Mutating a minibinder against a bacterial protein tyrosine phosphatase

The target phosphatase: MEKIVFVCLGNICRSPMAEFVMKDLVEKAGNESNFLIESRATSSWEHGNPIHSGTQTKLKEQKIAFDLQKGSQKISSEDFYEFDKIIAMDESNLENLRKMAPEGTSQKIAMLLEQGVPDPWFTGDFQETYQLVKTGCQRLLDEIV

The starting binder, 94 residues long: QLNKLFSEKEIKIITEKLADLLMKLLKDGGVPEDLSLRIKRRAERILKYLLKRFSPDEIVEDFMMFVRYTAEYFDIKIPDDFEEKVKEVVKEYQ

Computed backbone of the complex, before any changes:
Amino acid sequence: MEKIVFVCLGNICRSPMAEFVMKDLVEKAGNESNFLIESRATSSWEHGNPIHSGTQTKLKEQKIAFDLQKGSQKISSEDFYEFDKIIAMDESNLENLRKMAPEGTSQKIAMLLEQGVPDPWFTGDFQETYQLVKTGCQRLLDEIV
Amino acid sequence: QLNKLFSEKEIKIITEKLADLLMKLLKDGGVPEDLSLRIKRRAERILKYLLKRFSPDEIVEDFMMFVRYTAEYFDIKIPDDFEEKVKEVVKEYQ
Repeated sequence: MEKIVFVCLGNICRSPMAEFVMKDLVEKAGNESNFLIESRATSSWEHGNPIHSGTQTKLKEQKIAFDLQKGSQKISSEDFYEFDKIIAMDESNLENLRKMAPEGTSQKIAMLLEQGVPDPWFTGDFQETYQLVKTGCQRLLDEIV
Repeated sequence: QLNKLFSEKEIKIITEKLADLLMKLLKDGGVPEDLSLRIKRRAERILKYLLKRFSPDEIVEDFMMFVRYTAEYFDIKIPDDFEEKVKEVVKEYQ
């Protein structure tokens, strides 16, 4: 089983989109049972808040199932040990994850895309976010299988 | 045991002071007023929630992480004394 966690600052826009896009990709590839896919925040800033409406709308438009009850959750020390891959959405996320990482876990941390995924909370562009997230998730899936 | 909880009056004052620091940072950095107000209002709602539930150190940590992230997004330099001002606001009511 491959355990993957996607991480952004607030866990309401980019990382939940990546979680549910990746779940959809592995399901469509017939490989769902071989993956555990979740998402987290680097901060408690959005703690307990639902997936951002812009992300929800984009997932619905793309006919991707998601958990409406999911709340934002900060990454824990246990998460660094539990997951095999810890995927940052941008350079800021990557830097913060490296600072938070317990000894011996930093090698699990990588960017989804080398250029990062711009934050749609600021850009307003959830289509761009979806396209970049799908590209990154597909590449990640191709690397594993 | 929970850390010292802030009173409703203290929550209002701390929220207002931290939001004002953030608003000044955004304005000095050239962020458009409508976007600055949107960010400020979101921060105010979040701070009121966090101040009821998290320790002073966690509040400072989470707020500063958001501030650094936002400043990086807009390519704004955070004044050297900004974090200390944030800590002073929160510590005043401990």

The site on the target includes a loop carrying T42, S43, S44, W45 and E46, the aromatic pair W121 and F122, and a patch where L9 lies near the charged R14 and D119. The binder meets it mainly through its second and third helices. All structures and binding changes here are computed by a model, not measured.

What do D62S and F63Y, both in the binder's third helix, do in round 1?

Predicted affinity hardly moves, and the starting design stays. The aspartate hydrogen bonds to the target's S43 and the backbone of S44, whereas the serine bonds to W45. The new tyrosine loses the phenylalanine's steady contact with W45, as do binder residues A43, L47 and L50. The new bond may offset these losses.

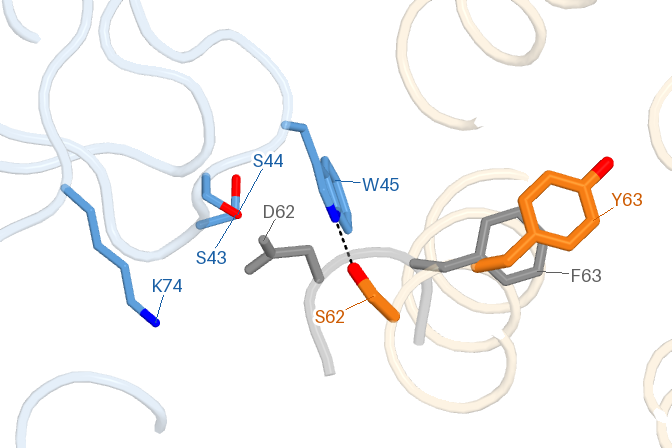
D62S and F63Y near the target's S43, S44, W45 and K74, with old side chains in gray, new ones in orange and target residues in blue. Dashes in these pictures mark polar contacts in a single prediction; the discussion ignores those that don't recur across predictions.

How do R38M and I46V, in the second helix, fare in round 2?

The variant is a poorer predicted binder and is dropped. In the starting design, R38 lies against the target's W121 and hydrogen bonds to its backbone, while I46 touches W45. The variant cannot be placed reliably. Methionine's side chain cannot donate arginine's hydrogen bond, which may matter, but the two mutations are not separated here.

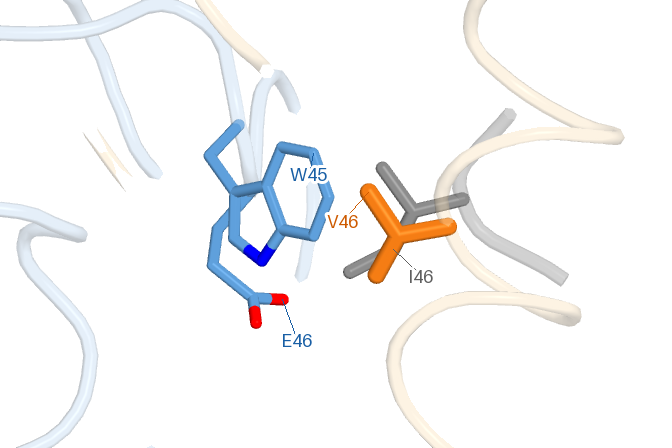
I46V beside the target's W45 and E46.

What happens with R42I alone in round 3?

Predicted affinity decreases sharply, so the arginine stays. In the second helix, it forms a salt bridge with the target's E46 and leans on W121. The model finds no convincing arrangement for the variant. Isoleucine is shorter and has no polar tip, so it probably cannot serve both neighbors.

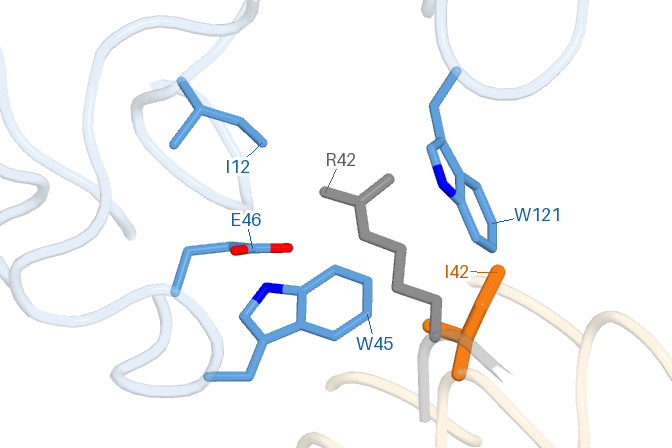
R42I with the target's I12, W45, E46 and W121.

And R38Y together with R42L, in round 4?

This pair ranks far worse and is set aside. Both of the binder's arginines beside the target's W121 are gone, and how the variant docks is uncertain. Leucine, like isoleucine, offers the target's E46 no polar partner, which could explain the result without any contribution from R38Y.

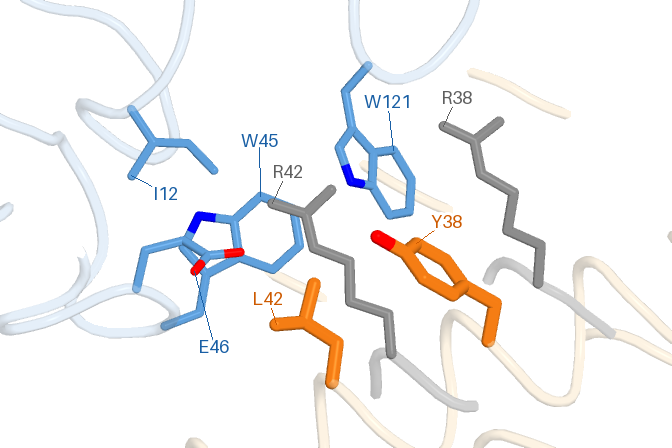
R38Y and R42L with the target's I12, W45, E46 and W121.

Round 5 tries Y69D in the third helix. How does it compare?

It is predicted to be tolerated, with no real gain, and is not kept. The tyrosine touches the target's L9, S92, D119 and F122 and hydrogen bonds to R14 and D119. Aspartate still reaches L9 and forms a salt bridge with R14, but sits near the negative D90 and D119. The new attraction plausibly balances that repulsion and the lost ring contacts.

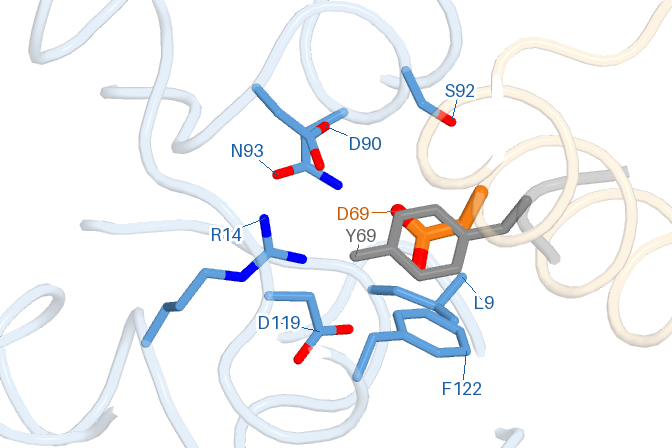
Y69D among the target's L9, R14, D90, D119 and F122.

What comes of pairing I46V with D62E in round 6?

Predicted affinity increases, making this the best design so far. Valine still touches the target's W45. Glutamate, one carbon longer than aspartate, keeps the bond to the target's S44 backbone and trades the bond to S43 for one to the S44 side chain and a salt bridge with K74. Its own backbone bonds to W45. The extra reach is a likely explanation, though neither mutation is tested alone.

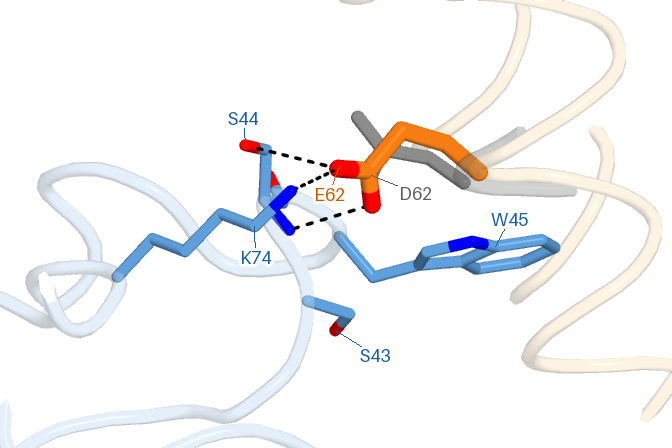
D62E beside the target's S43, S44, W45 and K74.

Where do R42Y and Y69E take that design in round 7?

The result is expected to be a stronger binder, and both mutations carry forward. Y42 replaces the salt bridge to the target's E46 with a hydrogen bond and touches both W45 and W121, combining a broad ring with a polar tip. E69 gives up the ring's contact with the target's F122 but pairs with R14, still touches L9 and bonds to S92 through its backbone, despite the nearby D90 and D119. Either mutation, or both, could supply the gain.

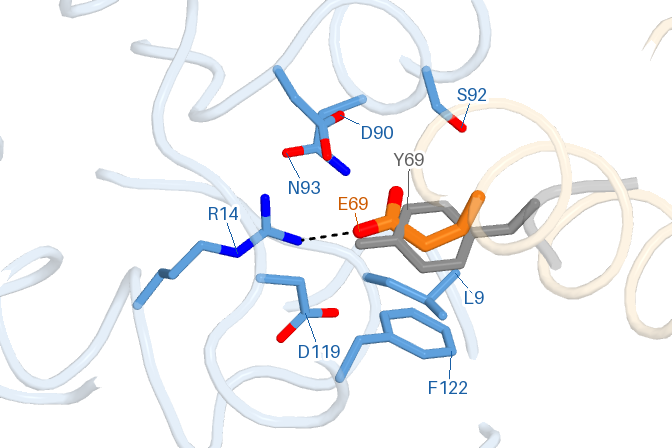
Y69E among the target's L9, R14, D90, S92 and D119.

What is the effect of Y42H and M65Q in round 8?

They are predicted to be very damaging and are discarded. Histidine hydrogen bonds to the target's W45 and E46 and touches W121, but no longer lies against W45. In the third helix, M65 nestles among the target's T42, S43, N96 and M100, whereas glutamine keeps only T42 and S43. The binder's E62 and E69 also lose hydrogen bonds. A looser fit at either mutated position may be responsible.

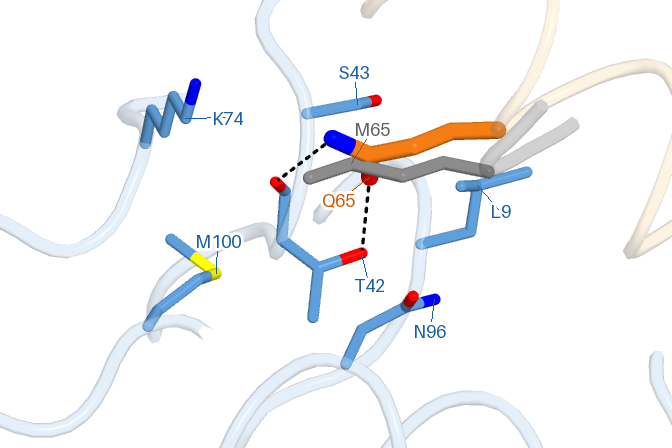
M65Q with the target's T42, S43, N96 and M100.

How does round 9 go, with E62K and E69A?

The variant is a far poorer predicted binder, so both glutamates stay. They form the salt bridges to the target's K74 and R14, and the variant has no dependable docked structure. Lysine would presumably repel K74, and alanine has no charge to offer R14.

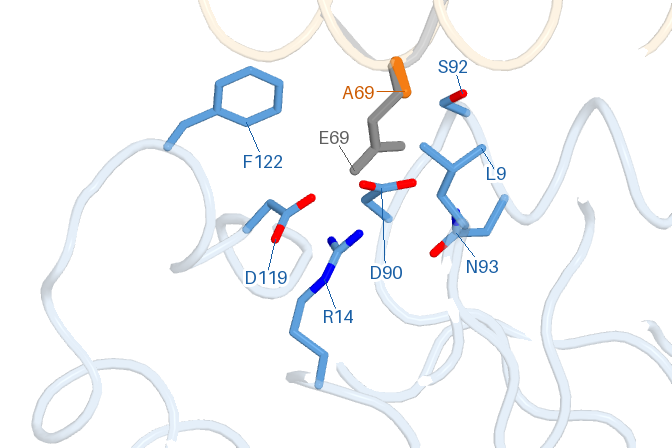
E69A, overlaid on the earlier design's pose, near the target's L9, R14, D90 and D119.

What about Y73H and F74Y, further along the third helix, in round 10?

The pair ranks better and joins the best design so far. Position 73 touches the target's F122 and T123 both before and after, and position 74 remains against F122. The binder's I39 loses touch with F122. Both new side chains keep a ring suited to an aromatic neighbor, but the contacts do not explain the gain.

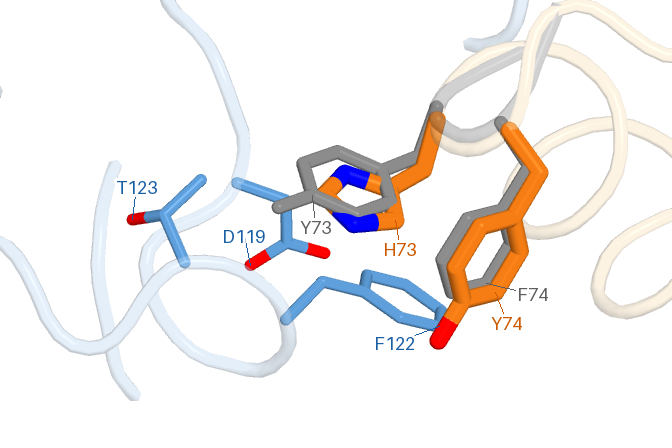
Y73H and F74Y beside the target's D119, F122 and T123.

Round 11 combines E62V with M65N. What follows?

A much weaker binder is expected, and neither mutation is retained. No trustworthy complex emerges. Valine cannot reproduce glutamate's side-chain bonds to the target's S44 and K74, and asparagine is probably too short to span from T42 to M100 as methionine does.

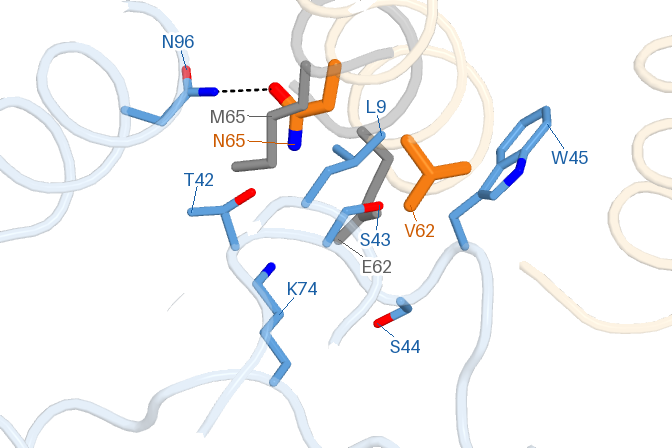
E62V and M65N with the target's T42, S43, S44, K74 and N96.

What does L50T, in the second helix, do in round 12?

Predicted affinity decreases, and leucine stays. It rests against the target's W45, while the smaller, more polar threonine makes no lasting contact. The binder's E62 comes to touch W45, but apparently does not make up for the lost hydrophobic cover.

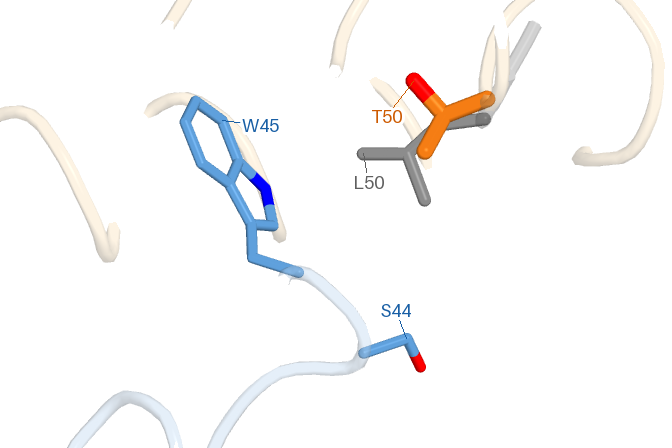
L50T near the target's S44 and W45.

How are E69L and E72S, both in the third helix, received in round 13?

They rank far worse and are left behind. Leucine touches the target's L9 and F122 but loses the salt bridge to R14 and the hydrogen bonds to S92 and N93. E72 bonds to the backbone of the target's E91 and S92, whereas serine only grazes S92. The binder's R68 also loses its salt bridge to the target's E95. Hydrophobic contact seems a poor substitute for this polar network.

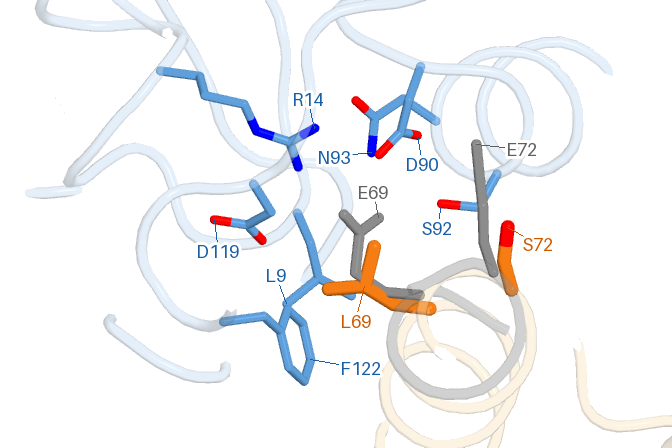
E69L and E72S with the target's L9, R14, S92, N93 and F122.

What does round 14 show for L35E, in the second helix?

It is predicted to be advantageous and becomes part of the best design so far. Neither leucine nor glutamate contacts the target steadily, although the binder's I39 regains its contact with the target's F122. Any benefit is probably indirect, perhaps through how the helix sits.

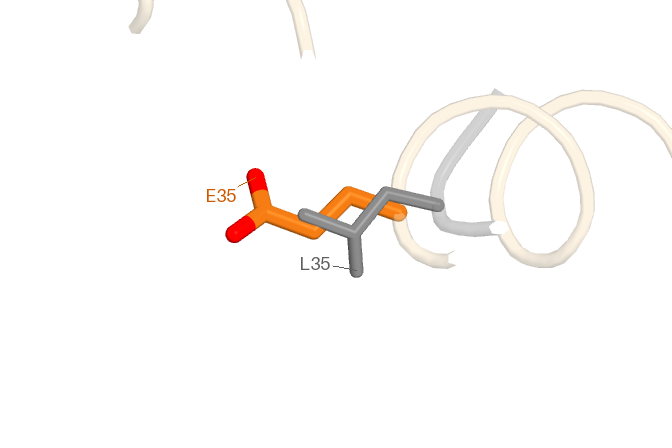
L35E, with no target residue close enough to be drawn.

Round 15 brings K17I in the first helix and V89I in the fourth. How do they rank?

They rank worse and are not adopted. Neither position has steady contact with the target before or after, and the binder's F66 newly touches the target's L9. The contacts give no reason for the decline.

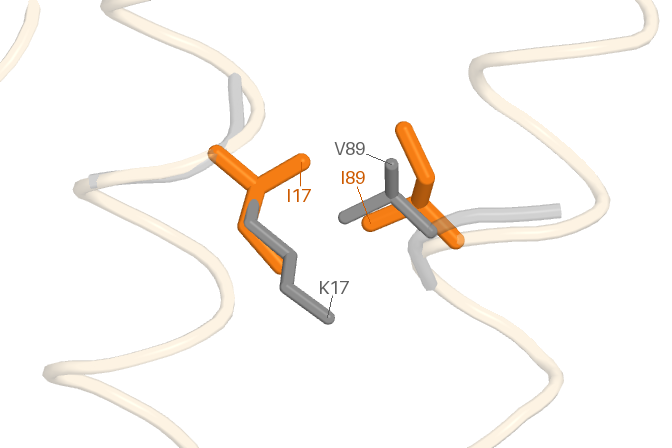
K17I and V89I, with no target residue close enough to be drawn.

What happens when round 16 introduces R45F and E72M?

Predicted affinity is essentially unchanged, so the best design so far stands. Binder position 45, in the second helix, makes no steady target contact either way. Methionine at 72 lies against the target's D90 and S92, giving up the bonds to the target's backbone but also the like charge beside D90. These effects may cancel. The result also suggests that E69L was the costlier mutation in round 13.

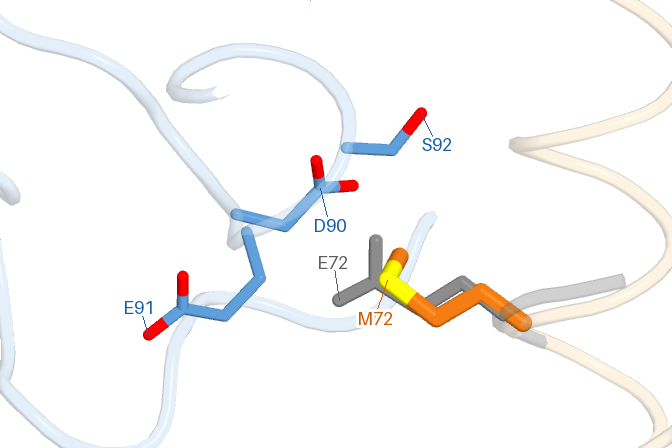
E72M beside the target's D90, E91 and S92.

And E62F with R68I, in round 17?

Predicted affinity falls steeply, and the pair is rejected. E62 bonds to the target's S44 and K74, while R68, also in the third helix, forms a salt bridge with E95 and a hydrogen bond with N96. The variant's placement is unresolved. Neither hydrophobic replacement can make those bonds, a likely cause of the drop.

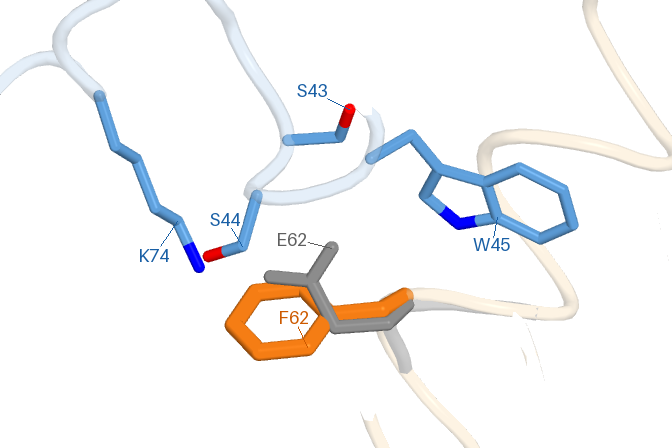
E62F, overlaid on the earlier design's pose, near the target's S43, S44, W45 and K74.

Which design is best overall?

It is the one from round 14, carrying L35E, R42Y, I46V, D62E, Y69E, Y73H and F74Y. It is a far better predicted binder than the start, and its interface is modelled with confidence.

Its sequence: QLNKLFSEKEIKIITEKLADLLMKLLKDGGVPEDESLRIKRYAERVLKYLLKRFSPDEIVEEFMMFVRETAEHYDIKIPDDFEEKVKEVVKEYQ

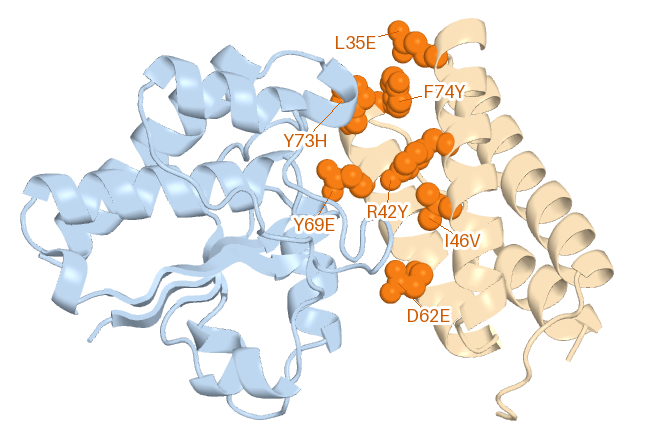
The whole final complex, with the target in pale blue, the binder in pale orange and the side chains that differ from the start as orange spheres.

What does this target want from a binder?

The predictions favor hydrophobic and aromatic cover for its exposed rings. Binder residues A43, V46, L50, F63 and F66 surround the target's W45, while I39, T70, H73 and Y74 meet F122. At binder position 42 they favor a long side chain with a polar tip, such as tyrosine, which spans the target's W45 and W121 and bonds to E46.

They also favor glutamate at binder position 62, facing the target's S44 and K74, and at 69, facing R14. Methionine at 65 and arginine at 68 appear to suit the target's surface from T42 across to E95, although most of this evidence comes from paired mutations. Position 72 looks more flexible, and glutamate at 35 is favored without a direct contact.

The predictions argue against branched hydrophobic residues at binder position 42 and threonine at 50. With less certainty, they also disfavor positive or hydrophobic residues at 62, amides at 65, isoleucine at 68, and alanine or leucine at 69.